Nanobody variants against a STAS domain-containing protein from Planctomycetota

A helical methionine, surrounded in the model by nanobody side chains, marks the site examined here on a STAS domain-containing protein from Planctomycetota. All structures and outcomes are computed rather than measured, with each effect judged by comparing how predicted interfaces score.

Target sequence: MQHLKIFLVEQAGPTVILTPQGDPSSFRYRDLQAETNSLRSHMAQPGNTNVIVDLRHCQYFGSEFIGALVSILREVRGRKGRCALCGATEQMRLVLQNMSLFRLWPYHENRDEALLAIEQPVA

Starting nanobody: EVQLVESGGGLVQPGGSLRLSCAASGFKLEDYEQSWVRQAPGKGLEWIGTIDEDDKIKYNPSLKSLVTISRDNSKNTLYLQMNSLRAEDTATYYCAALYVKIDDYSVAADVYWGQGTTVTVSS

Predicted structure:
Amino acid sequence: MQHLKIFLVEQAGPTVILTPQGDPSSFRYRDLQAETNSLRSHMAQPGNTNVIVDLRHCQYFGSEFIGALVSILREVRGRKGRCALCGATEQMRLVLQNMSLFRLWPYHENRDEALLAIEQPVA
Amino acid sequence: EVQLVESGGGLVQPGGSLRLSCAASGFKLEDYEQSWVRQAPGKGLEWIGTIDEDDKIKYNPSLKSLVTISRDNSKNTLYLQMNSLRAEDTATYYCAALYVKIDDYSVAADVYWGQGTTVTVSS
Repeated sequence: MQHLKIFLVEQAGPTVILTPQGDPSSFRYRDLQAETNSLRSHMAQPGNTNVIVDLRHCQYFGSEFIGALVSILREVRGRKGRCALCGATEQMRLVLQNMSLFRLWPYHENRDEALLAIEQPVA
Repeated sequence: EVQLVESGGGLVQPGGSLRLSCAASGFKLEDYEQSWVRQAPGKGLEWIGTIDEDDKIKYNPSLKSLVTISRDNSKNTLYLQMNSLRAEDTATYYCAALYVKIDDYSVAADVYWGQGTTVTVSS
């Protein structure tokens, strides 16, 4: 996987796991936009069906970061892939939940639970 | 074409009141869910409250006594009334609108963010 400054990219079978590396409010806007475009291209490659975003390192959260997540979601869902969020701090989880973002990104406590849920067949 | 613009921020004395506005263009607020969030310097986003398409309002319990959300559909504008302001209410305040339509083969999701309006509570 290419060297990204913001996102660590891991692979678990057909699922790409994205881990933002630190406080989203300190990410350079230009870097976030460029990496989001690179990740969308990566998700377009064969074998990259699903995405999990693991928020374990994020303690703060900027408005531009939500836009990046929505952009990645659209790429995955447009190709019938599945998505999930996991690992957020309680404060961040409450923001995402109360802005109804879990209507777009199902939430799980950790990546193991997210992987299990994502790998269940859709009816 | 689609835009949310916050206004009404500024410098206010402790104990003062302020009303923020969020004017929408390119879509009708009444068809969407809207949220107010804020970000204090050096901190993550904090959810203030959400108004849904049916005018049901939820508030962050820690802020409920200090804030009131309203929507004027004739002006396509969302409001945040803040009272008894304290130094810790110093932040950038954002409005967001969420639209989600999910079907078997696709997701249509729009998340619109304003650029924010800054409130400084200071003697």

Numbering is sequential along each chain and follows no antibody scheme. In the starting design, target Met99 is contacted by binder Ser35 in CDR1 and by framework Val37 and Trp113. Binder Trp47 and Thr50 engage the adjacent target Asn98, while CDR3 lies against target Val70, Arg74, Arg77, Lys80 and Leu104. Each mutant is made from, and compared with, the best design so far, called the working design. Only mutations that improve on it are carried forward.

Mutant 1. Glu33Tyr in CDR1 is combined with Asp110Glu in CDR3. Binder Glu33 hydrogen-bonds to target Ser100 and forms a salt bridge with Arg103, while binder Asp110 pairs with target Arg74. Computed binding goes down. The nanobody cannot be placed reliably, so the new contacts are unknown. Both salt bridges may be disturbed, but the effects cannot be separated.

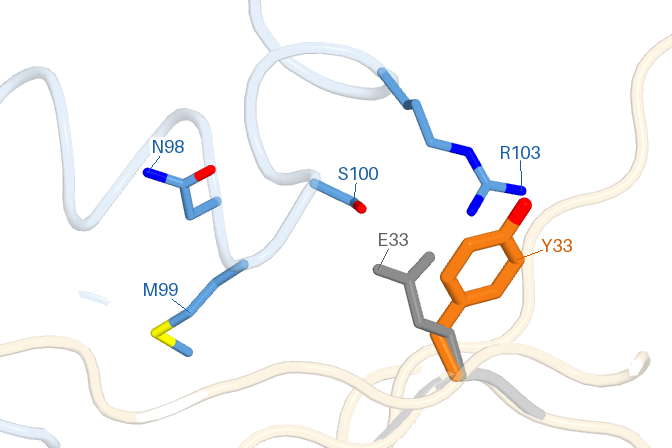
Glu33Tyr is laid onto the earlier pose, with the old side chain in gray, the new one in orange, and target Asn98, Met99, Ser100 and Arg103 in blue. Throughout, dashed lines are the polar contacts of just the one model drawn; the discussion ignores those that don't recur across predictions.

Mutant 2. Glu33Ser shortens and neutralizes the side chain that bonds to target Ser100 and Arg103. Computed binding is essentially unchanged. The serine makes no lasting contact, although binder Trp113 now touches target Phe61. The original salt bridge seems to contribute little net benefit, perhaps because forming it strips water from both charges.

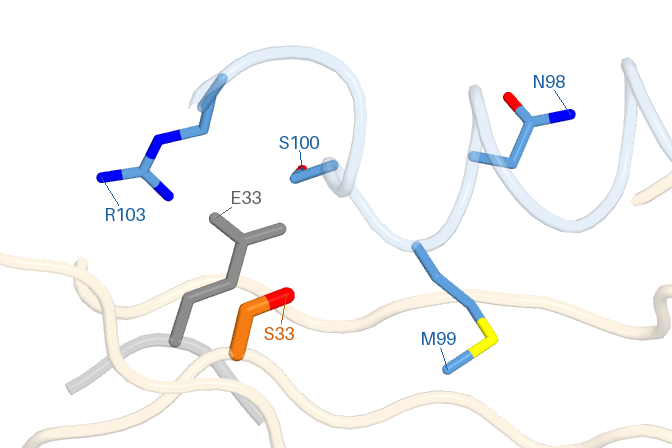
Glu33Ser is shown beside target Asn98, Met99, Ser100 and Arg103.

Mutant 3. Glu33Arg reverses the charge facing target Ser100 and Arg103, and Ser35Tyr enlarges a CDR1 residue resting on target Met99. The pair is computed to be unfavorable, and no dependable pose emerges. Repulsion from target Arg103 and crowding at Met99 are both plausible causes.

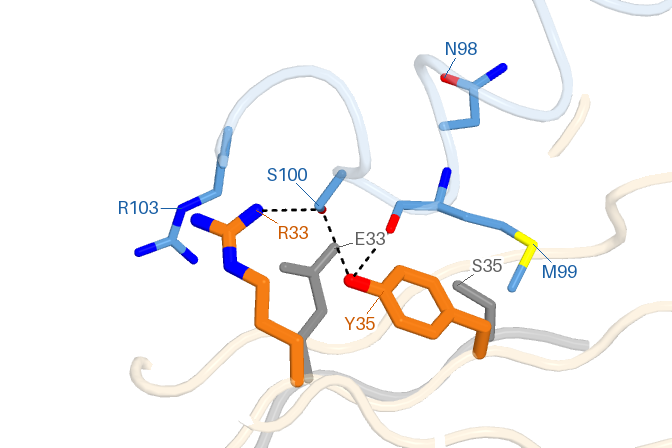
Glu33Arg and Ser35Tyr appear with target Asn98, Met99, Ser100 and Arg103.

Mutant 4. Glu33Ile replaces the polar partner of target Ser100 and Arg103 with a branched hydrocarbon. Computed binding goes up, and this mutant becomes the working design. Ile33 lies against both target residues, and binder Glu53 in CDR2 takes over the salt bridge to Arg103, although binder Ala109 loses a backbone hydrogen bond to target Arg74. The benefit probably comes from adding nonpolar contact while Arg103 keeps an acidic partner.

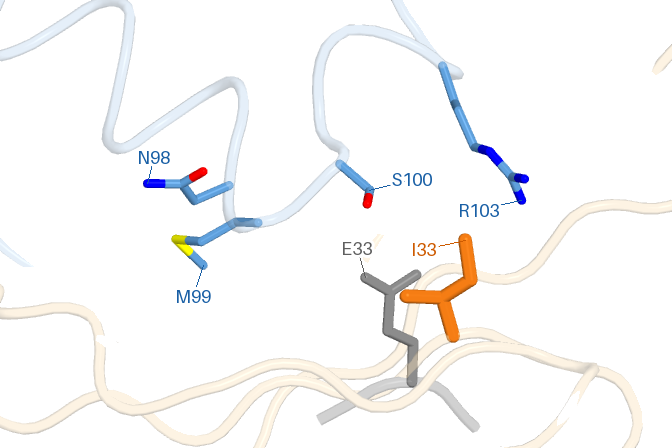
Glu33Ile is drawn with target Asn98, Met99, Ser100 and Arg103.

Mutant 5. Ile33Tyr puts a phenolic ring where isoleucine meets target Ser100 and Arg103. This mutant is expected to be a much weaker binder, and isoleucine stays. The predicted placement is too uncertain to assign contacts, but tyrosine may be too long and rigid for the space.

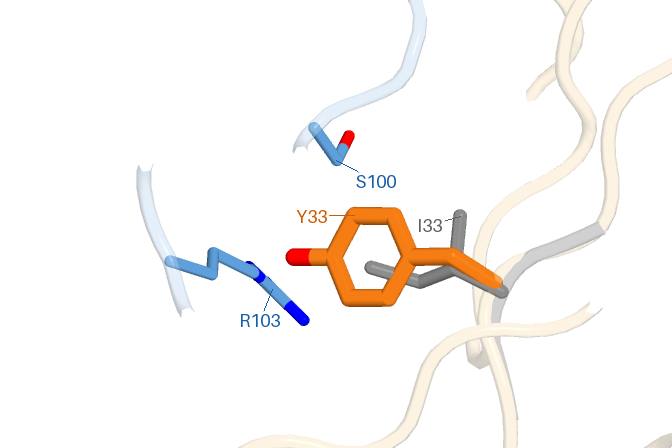
Ile33Tyr is superimposed on the earlier pose near target Ser100 and Arg103.

Mutant 6. Val107Trp enlarges a CDR3 residue linked to target Arg77 by a backbone hydrogen bond in the working design. The mutation is computed to be favorable and is carried forward. Trp107 spreads across target Arg74, Arg77 and Leu104, and binder Ala109 regains its backbone bond to Arg74. Despite some lost contacts elsewhere, the indole likely helps by covering the leucine and the aliphatic stems of the arginines.

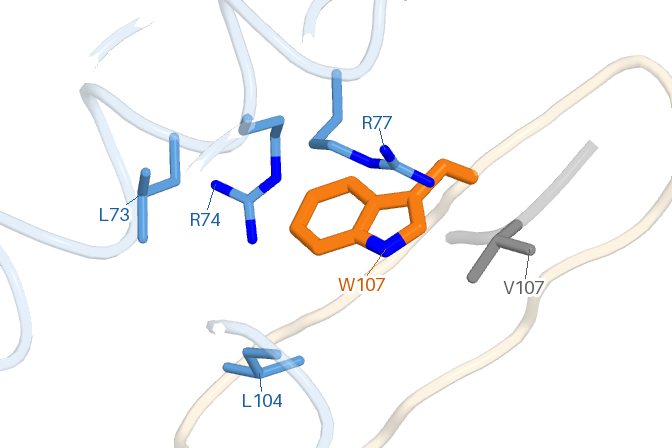
Val107Trp is shown with target Leu73, Arg74, Arg77 and Leu104, with the old binder laid onto the new pose.

Mutant 7. Trp107Glu exchanges the indole on target Arg74, Arg77 and Leu104 for an acid. Ala109Phe adds a ring to a nearby CDR3 residue that touches target Leu104 and has the backbone bond to Arg74. The combination is superior by the score and becomes the working design. Glu107 stays against target Arg77, while Phe109 keeps the bond and contacts target Val70, Leu73, Arg74 and Leu104. A ring at position 109 may reach this hydrophobic patch better, though the pairing isolates neither mutation.

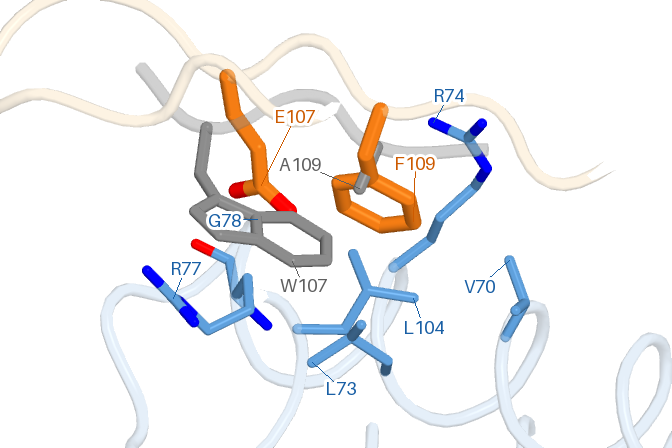
Ala109Phe and Trp107Glu appear with target Val70, Leu73, Arg74, Arg77, Gly78 and Leu104.

Mutant 8. Ser35Arg introduces a long cation beside target Met99, and Leu98Trp enlarges a CDR3 residue lying on target Ser100, Leu101 and Leu104. Computed binding goes down sharply. The prediction settles on no trustworthy arrangement. Either side chain could overfill the center of the interface, and burying a charge would add to the cost.

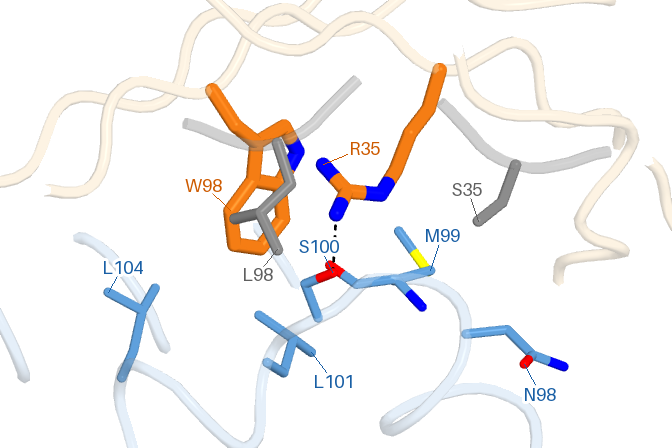
Leu98Trp and Ser35Arg are drawn with target Asn98, Met99, Ser100, Leu101 and Leu104.

Mutant 9. Ser35Met lengthens the neighbor of target Met99, and Phe109Asn substitutes a small amide for the ring on target Val70, Leu73, Arg74 and Leu104. The result is far inferior by the score. The pose shifts, with Met35 still touching target Met99 but Asn109 reaching only Leu104. Uncovering the hydrophobic patch is a likely cause, and bulk at position 35 may contribute.

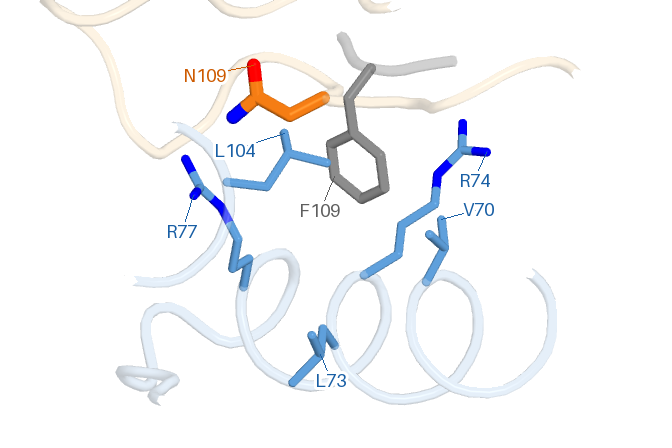
Phe109Asn is shown with target Val70, Leu73, Arg74, Arg77 and Leu104.

Mutant 10. Asp104Glu and Tyr105Ser alter CDR3 residues that have no consistent target contact in the working design. Together they are computed to be neutral and are not kept. Neither replacement engages the target, which probably explains the indifference in this loop conformation.

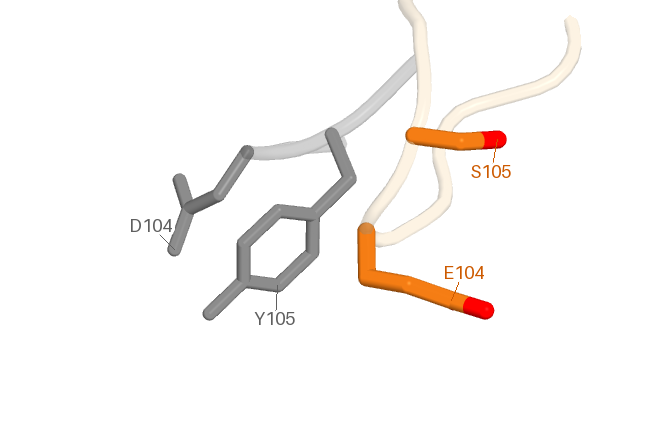
Asp104Glu and Tyr105Ser are shown with the old binder laid onto the new pose and no target residue near enough to draw.

Mutant 11. Phe109Leu keeps a hydrophobic side chain but removes the ring contacting target Val70, Leu73, Arg74 and Leu104. A weaker binder is expected, so phenylalanine remains. Leu109 touches only target Leu104, the backbone bond to Arg74 disappears, and the nanobody shifts. This single mutation suggests that the patch calls for the reach and broad face of the ring as well as hydrophobicity.

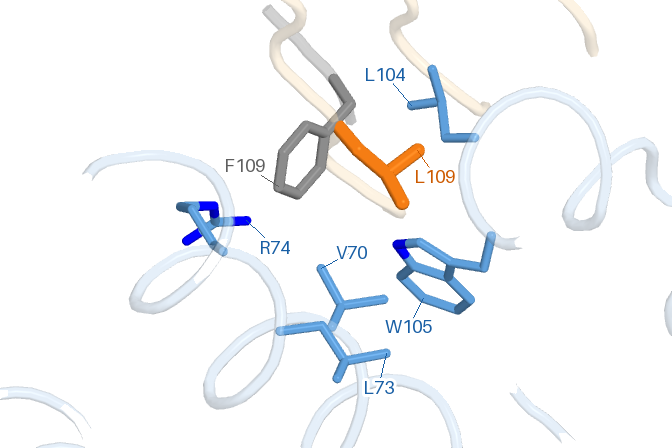
Phe109Leu appears with target Val70, Leu73, Arg74, Leu104 and Trp105.

Mutant 12. Ile33Phe changes the residue against target Ser100 and Arg103, and Ser35Asn changes the one against target Met99. Computed binding goes down. Phe33 retains Arg103 but loses Ser100, while Asn35 stays on Met99 and adds a hydrogen bond to its backbone. Framework contacts with target Tyr60 and Gln91 are lost. The larger side chains may seat CDR1 less well, outweighing the new bond.

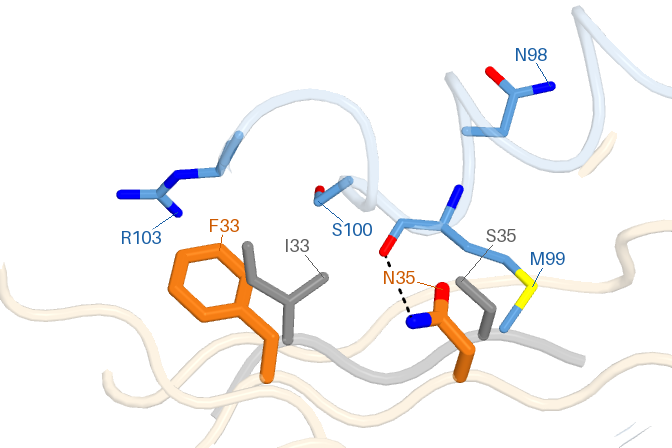
Ser35Asn and Ile33Phe are drawn with target Asn98, Met99, Ser100 and Arg103.

Mutant 13. Ala96Val enlarges a residue at the base of CDR3 that only grazes target Met99. By the score, the mutant is level with the working design. Val96 makes fuller contact with Met99, while the framework rearranges around target Tyr60 and loses its bond to Gln91. These gains and losses may cancel.

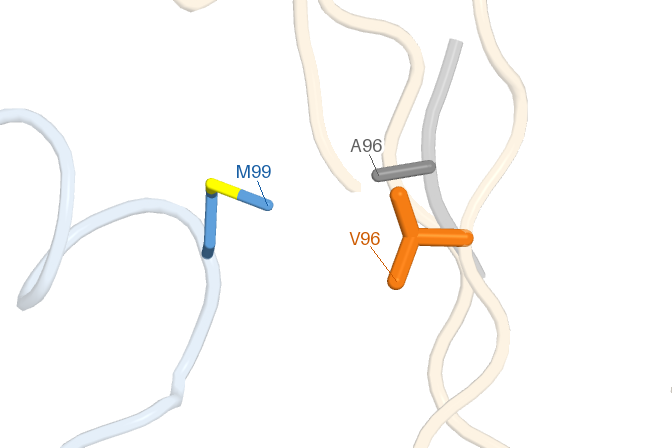
Ala96Val is shown next to target Met99.

Mutant 14. In CDR3, Val100Ile extends a side chain on target Arg103 and Leu104, and Glu107Asp shortens the acid lying against target Arg77. Computed binding holds about steady. Ile100 has the same partners as valine, and Asp107 forms a salt bridge with Arg77. Both conservative changes appear to be tolerated, at least together.

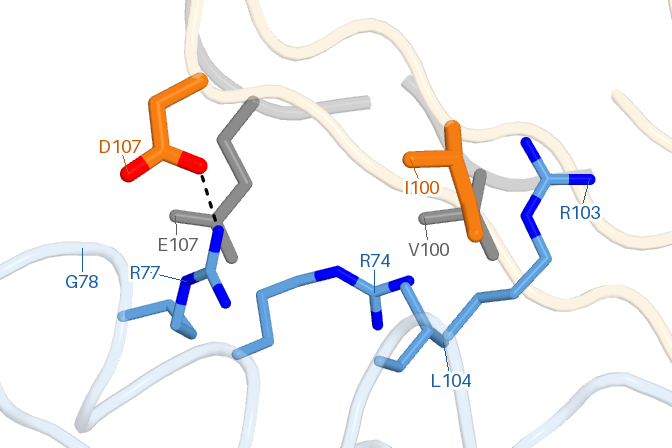
Val100Ile and Glu107Asp appear with target Arg74, Arg77, Gly78, Arg103 and Leu104.

Mutant 15. Glu53Asp shortens the CDR2 acid paired with target Arg103, and Glu107Asp again shortens the one against target Arg77. The mutant is expected to bind about as well as the working design. Each aspartate forms a salt bridge with its respective arginine, suggesting that these flexible partners accommodate either length of acid.

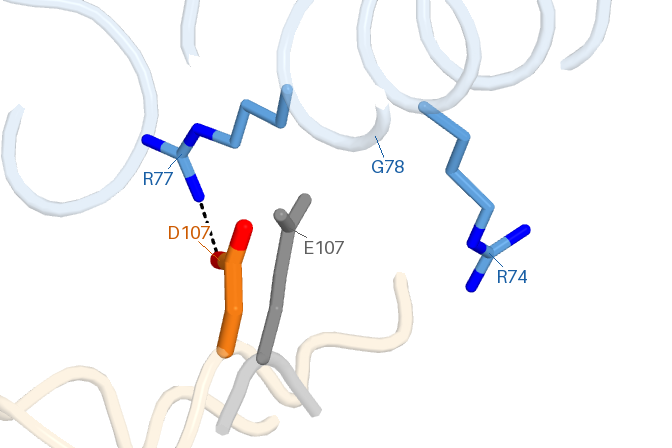
Glu107Asp is drawn with target Arg74, Arg77 and Gly78.

Mutant 16. Ile33Gln puts an amide where isoleucine touches target Ser100 and Arg103, and Leu98Arg puts a charge where leucine touches target Ser100, Leu101 and Leu104. The combination is computed to be strongly unfavorable, and the binding geometry is left unresolved. Loss of nonpolar packing and a cation near the target's leucines could each be responsible.

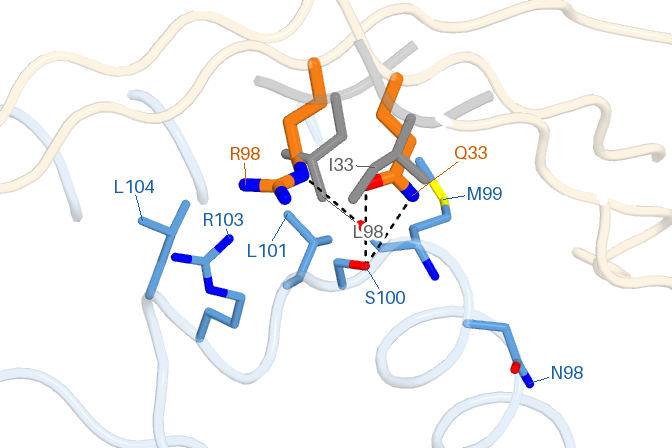
Leu98Arg and Ile33Gln are shown with target Asn98, Met99, Ser100, Leu101, Arg103 and Leu104.

Mutant 17. Glu107Asp is made alone, at the residue resting on target Arg77. Computed binding is about the same, and glutamate is retained. The salt bridge to Arg77 forms again without a clear benefit, possibly because water competes for the charged groups.

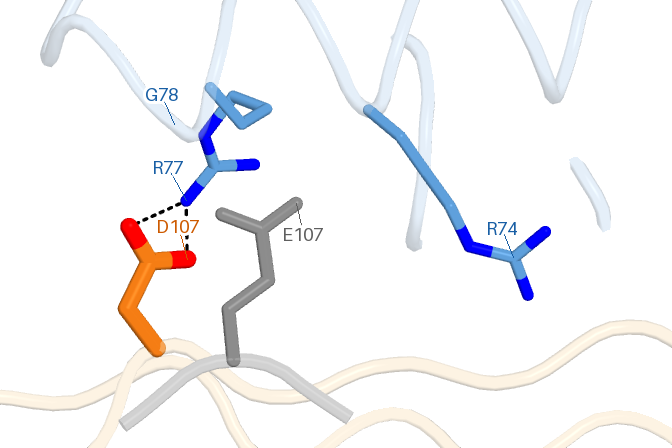
The single mutation Glu107Asp appears beside target Arg74, Arg77 and Gly78.

Mutant 18. Ile102Asp and Ala108Asp add acids to CDR3, where Ile102 just brushes target Arg77 and Ala108 has no persistent contact. Computed binding goes up, and both are kept. Asp102 only skims target Arg103 and Asp108 has no regular partner, so their own contacts do not explain the result. Elsewhere, binder Asp104 comes against target Arg103 as Ile33 leaves it, and binder Leu45 gains a main-chain hydrogen bond with target Phe61. A rearranged loop or broad attraction to the basic site may account for the gain.

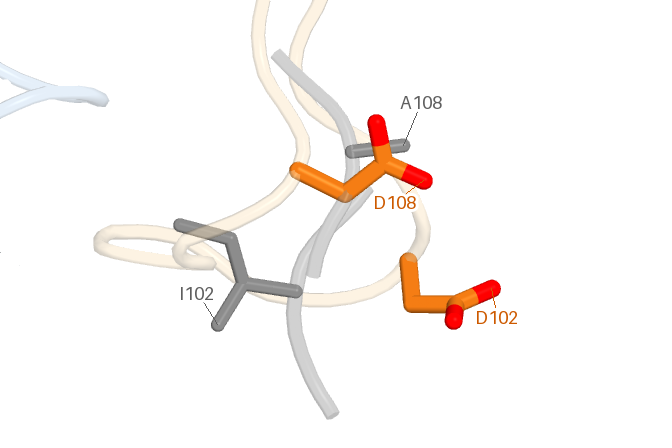
Ile102Asp and Ala108Asp are shown with the old binder laid onto the new pose and no target residue within drawing range.

Mutant 18 is the best design overall, differing from the start by Glu33Ile, Ile102Asp, Val107Glu, Ala108Asp and Ala109Phe. It is far superior to the start by the score, and its interface is predicted with moderate confidence.

Final nanobody: EVQLVESGGGLVQPGGSLRLSCAASGFKLEDYIQSWVRQAPGKGLEWIGTIDEDDKIKYNPSLKSLVTISRDNSKNTLYLQMNSLRAEDTATYYCAALYVKDDDYSEDFDVYWGQGTTVTVSS

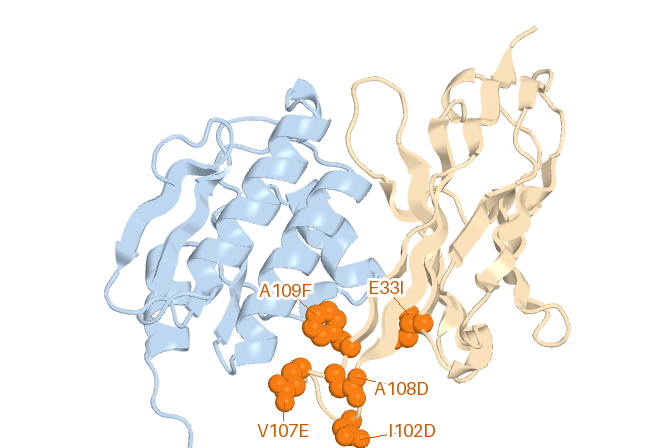
The whole final complex is shown with the target in pale blue, the binder in pale orange, and side chains that differ from the start as orange spheres.

Against this target, the predictions favor well-fitted nonpolar contacts bordered by acids. The clearest preferences are for phenylalanine at binder position 109, over target Leu73, Arg74 and Leu104, and isoleucine at position 33, beside target Ser100. Target Met99 remains enclosed by the binder's small Ser35 and hydrophobic Val37 and Trp113, while binder Trp47 and Thr50 hold target Asn98 and binder Leu98 covers target Ser100 and Leu104. None of these supporting positions is varied alone.

At the border, binder Glu53 and Asp104 pair with target Arg103, and binder Glu107 pairs with target Lys80. Binder Tyr105, apparently dispensable earlier, lies along target Arg103 to Pro106 in the final model, so its tolerance may not carry over. The predictions favor aspartates at positions 102 and 108 as a pair, but do not reward every new salt bridge or hydrogen bond. They argue against tyrosine at 33 and a smaller side chain at 109 and, on the evidence of combined mutations only, against larger residues at 35 and bulky or positively charged replacements for binder Leu98.